# Shaping a nanobody against a Natronomonas HTH protein

The target is a helix-turn-helix (HTH) domain-containing protein from Natronomonas, possibly just one domain of it.

Target sequence: MLRGIDAKTARGDDAAMVNVADRVDLVGEITVYVREDPPSYVSDRQRAVHEVFETLEAAGVLDPVPVVEWPEQVTSSAGEDAEPPLETYREFVDAVGRRALEPFFERRAATGSTDSIVELPAVCIALRADGAVRGLYPCWQEGTHHSIEDCIAALSRGDDIANVDPDR

The binder is a 118-residue nanobody, numbered sequentially along its chain.

Starting sequence: QVQLVESGGGLVQPGGSLRLSCVDSRSNSDSLLENWYRQAPGKERELVAALLLGGRTYYADSVKGRFTISRDNAKNTVYLQMRDLKPEDTAVYYCNLIDLDTLEPTPWGQGTQVTVSS

Here is the predicted structure of the unmutated complex.
Amino acid sequence: MLRGIDAKTARGDDAAMVNVADRVDLVGEITVYVREDPPSYVSDRQRAVHEVFETLEAAGVLDPVPVVEWPEQVTSSAGEDAEPPLETYREFVDAVGRRALEPFFERRAATGSTDSIVELPAVCIALRADGAVRGLYPCWQEGTHHSIEDCIAALSRGDDIANVDPDR
Amino acid sequence: QVQLVESGGGLVQPGGSLRLSCVDSRSNSDSLLENWYRQAPGKERELVAALLLGGRTYYADSVKGRFTISRDNAKNTVYLQMRDLKPEDTAVYYCNLIDLDTLEPTPWGQGTQVTVSS
């Protein structure tokens, strides 16, 4: 994890070479998804997330991170060409499996239809490399909640956030 | 809600020193992102220093070697020790704290004025 001070700056007293958070050596691009038109209690959390990414960007830890708004829910229909939020949901299902997403992307039957309605989380962070998802938060894998907070803390420490096995 | 109060600014001669303070009323969290920003008249607010997790720090190039960010957990206080001050350091200084365990934003405070007279 941390390498708050590399070998060149290992003298702990030199404020001039206080370690800039080394750039996270990420192979890929991060996208942050936030719910459009959130209620006030959600908007405070989204604003804090925005402020964190602004700080990490200003500190040179991250390149600018796009923030994408998505709706509260999407309707999943068989054989239908998907709108972007539904395509994104299907991409995430392909990457980690529906069970990993279910606690945070809750599904229910649409009234009077065989369609499913999927509720999208208020905040989601994805890492992609070469067109494939390599990290995804939130998700539930092998009895562990991979939370937004875990992701953000890892980025602040300079840790890797990839949590998706590419050979699934 | 968290209230941030910056203090320690003032008028100093070039080459002088000041220590800015920011009192944070939050509980003692191990997961704080702590920043100092400054804003000179007619300019955008800029990040001056940050204390990240794991003891990592960041300083803007213009202040490296002269400024030190630190925290006293017993007092819930974040400091910006400024040395060898220059006229271009004249600005209002603001602190910003984010608790990464809760992801709650902290409102900007009033800031504290630093003026370095040539």

The site spans helical stretches around target residues 45–59 and 148–157, plus a loop around 19–24. All structures and outcomes here come from a prediction model and may not reflect real binding. Each variant is built on the best design so far and compared with it.

## The CDR loops

Problem: Binder E34 has no consistent contact, T57 hydrogen-bonds to the backbone of target N19 and A21, and P105 rests against target D44, R47 and A48. If the design acquires E34A + T57I + P105R, which way would predicted binding move?

Solution: Upward, most likely, and all three substitutions carry forward. Binder R105 forms a salt bridge with target E51, which may outweigh its closeness to the like-charged target R47. Binder A34 makes no contact and I57 only grazes the target, while L52 gains target L56.

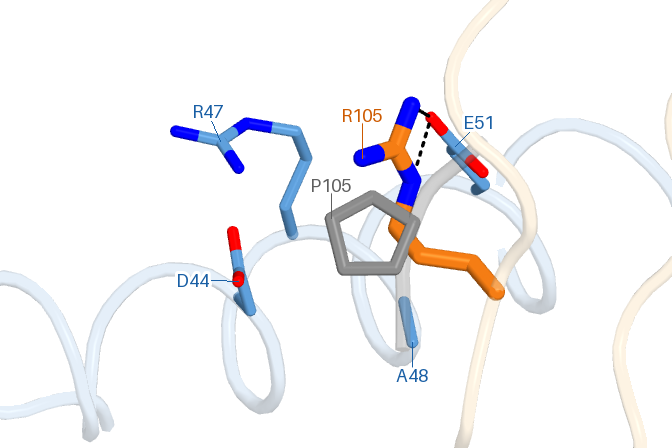
P105R beside target D44, R47, A48 and E51, with the old side chain gray, the new one orange and the target blue. Each close-up shows one of several predicted models, with close polar atoms joined by dashes; the text follows the consensus of the predictions, so the two can differ.

Problem: Binder L51 has no lasting contact, R56 lies against target R157 and hydrogen-bonds to the backbone of target D22 and S156, and I98 covers target E51 and V52. Is L51V + R56T + I98L expected to increase affinity?

Solution: No; a large decrease is expected. No reliable pose emerges. Threonine may be too short to reach target R157, though either other substitution could be responsible.

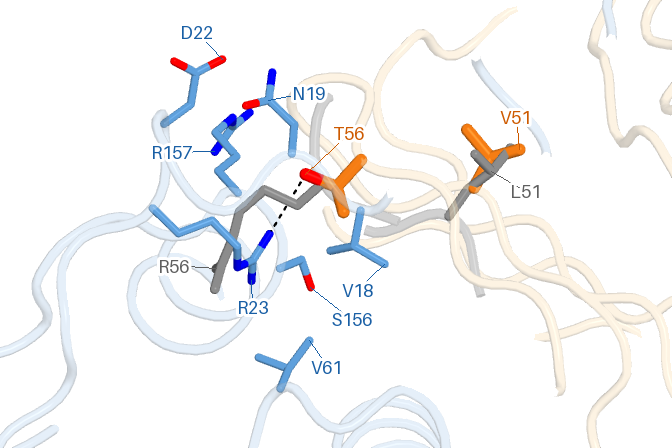
R56T and L51V near target D22, S156 and R157.

Problem: Binder D30 makes no regular contact, and L100 touches target I152. What would you expect from D30G + L100R?

Solution: Expect much weaker binding. Binder G30 remains out of contact, while R100 sits near target R157, plausibly trading a hydrophobic contact for repulsion. The pose shifts, and binder N35 and L53 lose their hydrogen bonds.

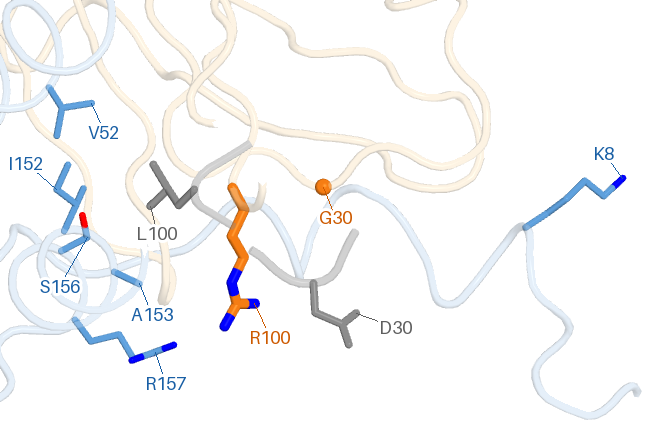
L100R and D30G with target I152, A153 and R157.

Problem: Binder Y58 lies over target A58 and A59, and L103 nestles against target I148, E149 and I152. Is the Y58D + L103I variant predicted to outperform the best design so far?

Solution: No, it is predicted to underperform badly, and its placement is uncertain. Aspartate probably suits the nonpolar alanines poorly, and isoleucine's earlier branch may fit less well than leucine.

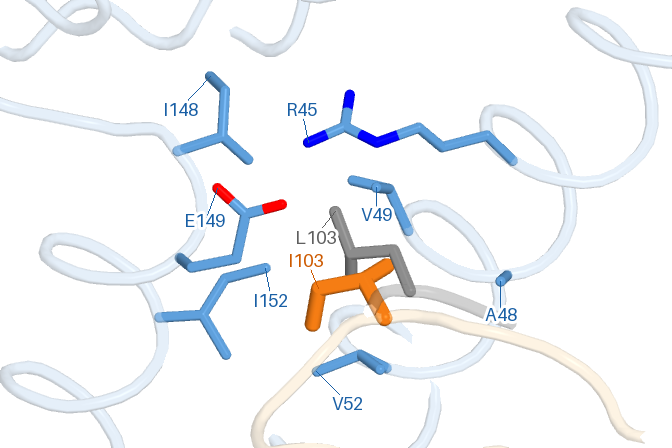
L103I among target I148, E149 and I152.

Problem: Binder R56 contacts target D22, S156 and R157, N96 hydrogen-bonds to target E51, and D101 brushes target E149. R56M + N96K + D101H: keep or toss, on predicted binding?

Solution: Either. Predicted binding is about the same, so the existing design stays. Binder M56 meets target V18 and R157, while K96 and H101 make only light contact. The pose shifts and several hydrogen bonds disappear; methionine's long nonpolar chain may compensate.

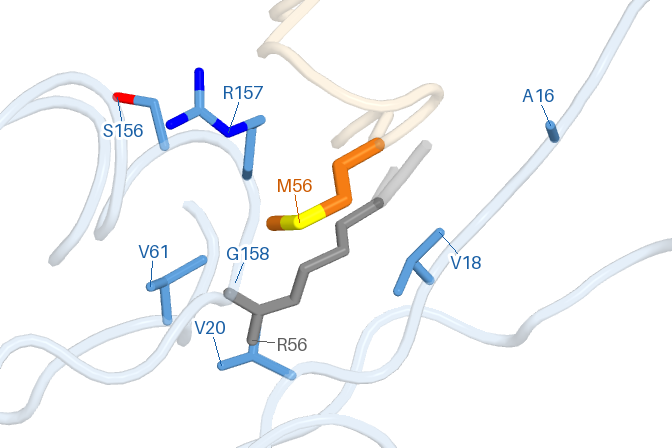
R56M near target V18, S156 and R157.

## CDR2 and the target helices

Problem: Binder A50 skims target T55, and Y58 covers target A58 and A59. With A50S + Y58L, which way would predicted binding move?

Solution: Downward, most likely. Both new residues keep the same partners, so their contacts do not explain the drop. The pose shifts, however, costing binder N35 and L53 their hydrogen bonds. A flat ring at 58 may seat the binder better.

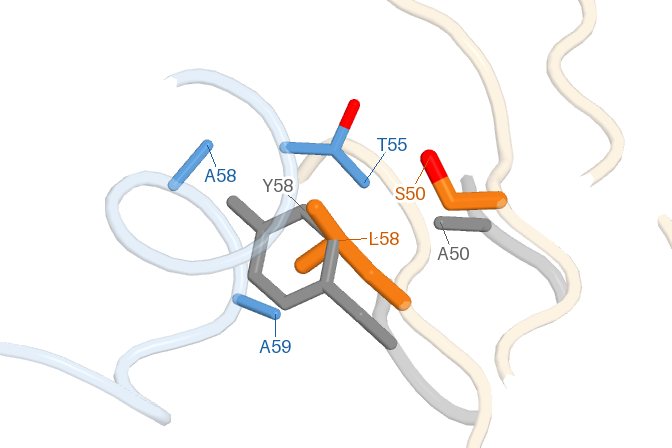
Y58L and A50S beside target T55, A58 and A59.

Problem: Binder L52 touches target L56, and Y58 rests on target A58 and A59. Is L52F + Y58F expected to increase affinity?

Solution: Yes, an increase is expected, and both substitutions carry forward. Binder F52 spreads across target V20, T55, L56, A59 and S156, while F58 retains target A59. The larger ring at 52 probably fills a mostly nonpolar gap between the helices, though it is not tested alone.

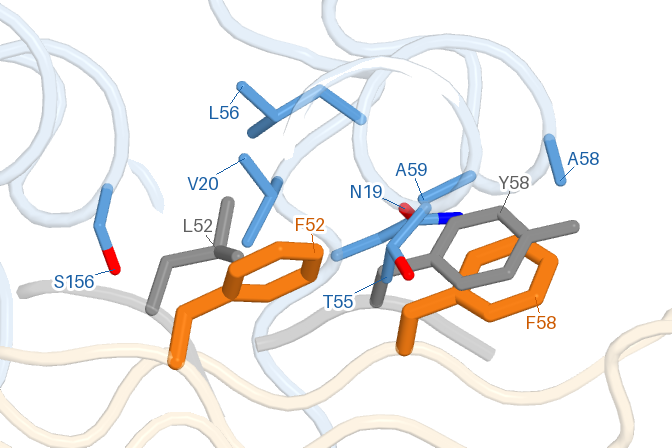
L52F and Y58F with target V20, T55, L56, A59 and S156.

Problem: Binder L33 meets target V52 and T55. Binder L53 lies against target A153, S156 and R157, with a backbone hydrogen bond to S156. What would you expect from L33I + L53F?

Solution: Expect far weaker binding, probably. The model finds no dependable arrangement. Both substitutions stay hydrophobic, which suggests that shape matters at one or both positions.

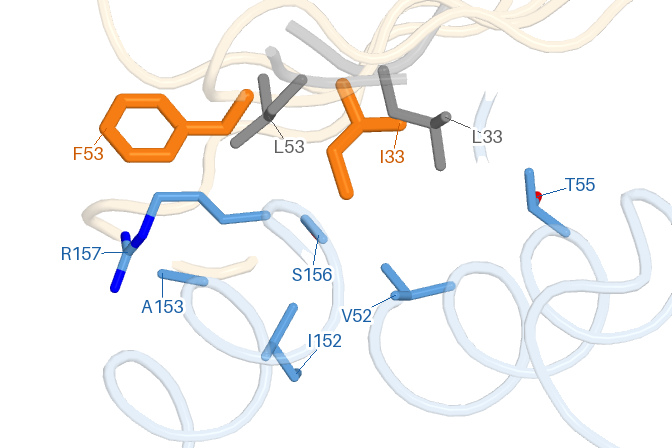
L53F and L33I near target V52, T55, A153, S156 and R157.

## Polar contacts and their neighbours

Problem: Binder N96 hydrogen-bonds to target E51, and D101 just reaches target E149. Is the N96S + D101S variant predicted to outperform the best design so far?

Solution: Yes, it outperforms in the prediction, and both serines carry forward. Binder S96 keeps the bond to target E51, and framework Y37 switches its hydrogen bond from target T55 to E51. The smaller residue may make room for this. Binder S101 still grazes target E149, perhaps easing repulsion between acids.

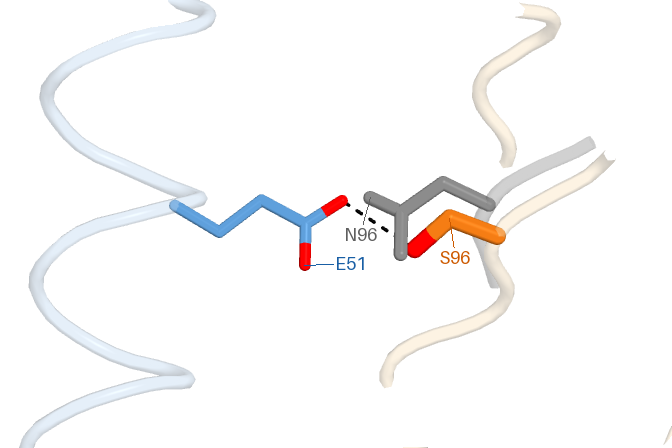
N96S beside target E51.

Problem: Binder N35 hydrogen-bonds to target T55, and F52 contacts target A21, T55, L56, A59 and S156. N35Q + F52L: keep or toss, on predicted binding?

Solution: Toss; predicted binding worsens. Binder Q35 bonds to both target E51 and T55, but L52 only skims the surface the ring covered. The added hydrogen bond apparently cannot offset looser packing.

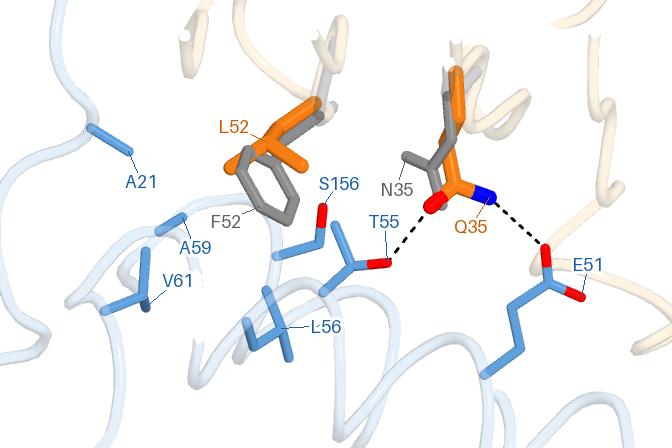
F52L and N35Q with target E51, T55, L56, A59 and S156.

Problem: Binder R56 leans on target A21 and R157 and bonds to the backbone of target D22 and S156, while S101 brushes target E149. With R56K + S101Y, which way would predicted binding move?

Solution: Downward, most likely. Binder Y101 gains target A153, but K56 keeps only target A21, and binder F52 and L53 loosen their hold on target S156. Charge alone seems insufficient at 56: methionine, tolerated earlier, keeps the target R157 contact that lysine loses.

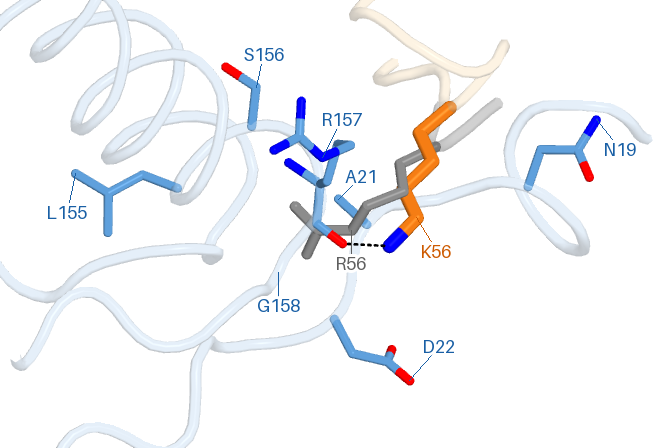
R56K near target A21, D22, S156 and R157.

## CDR2 and the surrounding surface

Problem: Binder A50 and G54 lightly touch target T55 and R157 respectively, and L53 sits against target A153, S156 and R157. Is A50Y + L53S + G54Y expected to increase affinity?

Solution: No; a steep decrease is expected. Binder Y50 reaches target T55 and A59, both of which binder F52 loses, and Y54 meets target S156 and R157. Binder S53 has no consistent contact. The tyrosines may crowd their neighbours, and serine is probably too small to replace leucine.

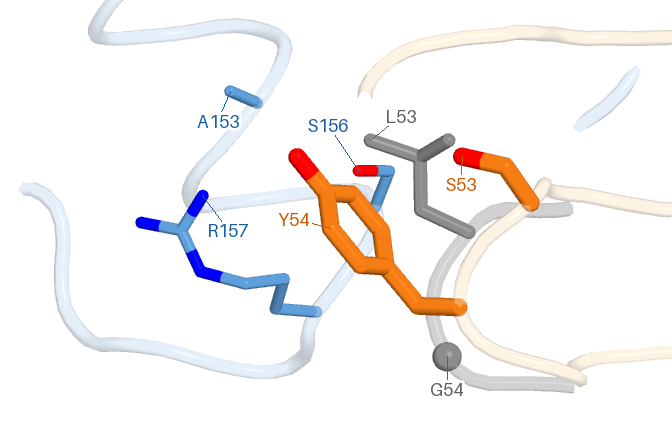
L53S and G54Y by target A153, S156 and R157, with the old binder laid onto the new pose.

Problem: Binder I57 shares a backbone hydrogen bond with target A21, Y59 grazes target M17, and L100 touches target I152. What would you expect from I57M + Y59W + L100K?

Solution: Expect much weaker binding. The pose shifts: binder W59 meets target L2, R3 and G4, M57 lacks the backbone bond, and L53 loses target A153 and S156. Binder K100 gives up target I152, as arginine did, suggesting that this position prefers a nonpolar side chain.

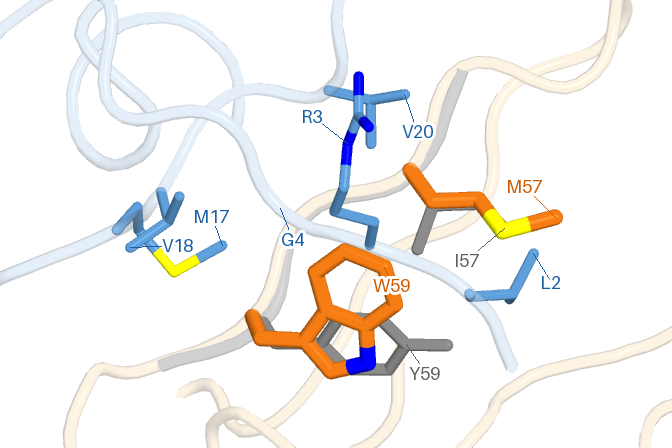
I57M and Y59W near target L2, R3, G4 and M17, with the old binder laid onto the new pose.

Problem: Binder N35 bonds to target T55, and L53 contacts target A153, S156 and R157. Is the N35Q + L53F variant predicted to outperform the best design so far?

Solution: No, it falls far short in the prediction. Binder Q35 keeps its bond, but F53 retains only target S156, and binder F52 and R56 also lose contacts. Both variants containing L53F fare badly, suggesting the ring fits poorly here.

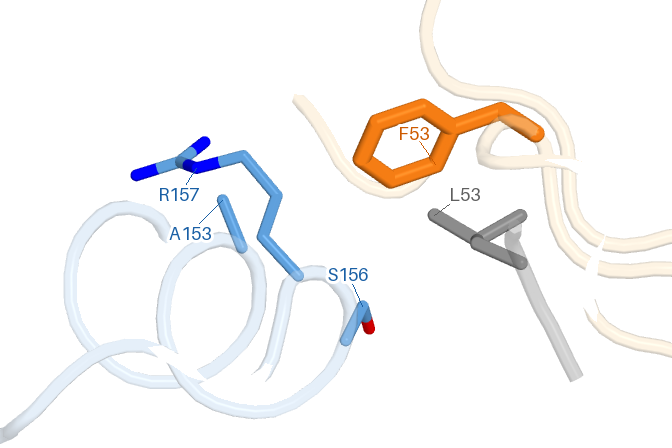
L53F beside target A153, S156 and R157.

Problem: Binder F52 spans target A21, T55, L56, A59 and S156, and F58 covers target A58 and A59. F52L + F58L: keep or toss, on predicted binding?

Solution: Toss; predicted binding worsens. Binder L58 keeps its partners, but L52 makes only glancing contact and the pose shifts. This again suggests that position 52 benefits from a ring's breadth.

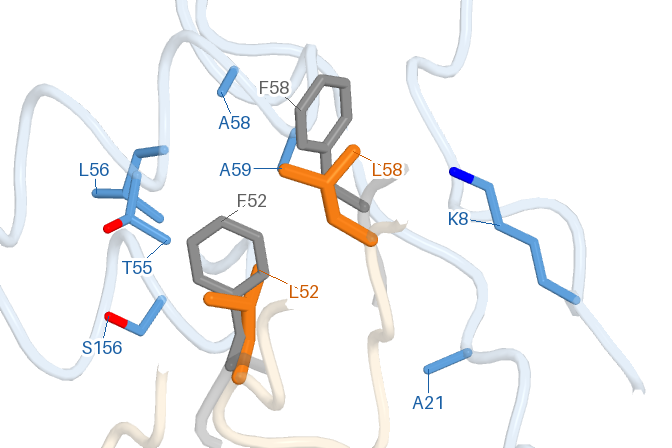
F52L and F58L with target T55, L56, A58, A59 and S156.

## The whole interface

The best design overall carries E34A + L52F + T57I + Y58F + N96S + D101S + P105R. It is predicted to bind far better than the start, with a confidently modelled interface.

Final sequence: QVQLVESGGGLVQPGGSLRLSCVDSRSNSDSLLANWYRQAPGKERELVAALFLGGRIFYADSVKGRFTISRDNAKNTVYLQMRDLKPEDTAVYYCSLIDLSTLERTPWGQGTQVTVSS

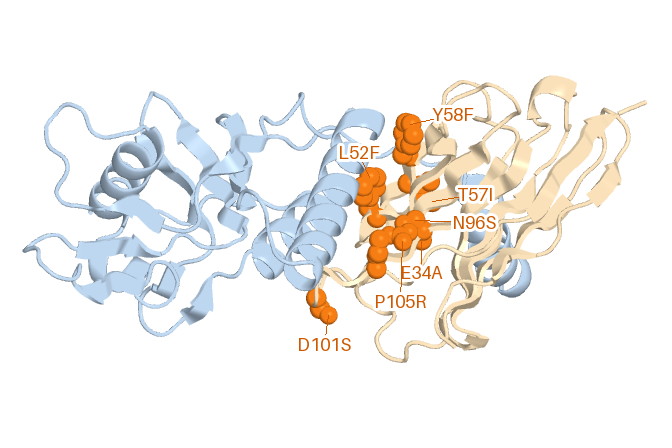
The final complex, with the target pale blue, the binder pale orange and side chains that differ from the start as orange spheres.

Because substitutions come in groups, individual preferences remain inferences. The predictions favor aromatic rings at binder 52 and 58, over the patch around target L56 and A59, and leucine at 53 against target A153, S156 and R157. Binder 56 suits a long side chain that reaches target R157. Nonpolar binder L33, I98, L100 and L103 cover the surface around target V52 and I152.

Among polar contacts, the predictions favor binder Y37, S96 and R105 around target E51, and binder N35 bonded to target T55. They disfavor positive charge at binder 100, acid at 58, leucine at 52 or 58, serine or phenylalanine at 53, and bulky additions that crowd CDR2.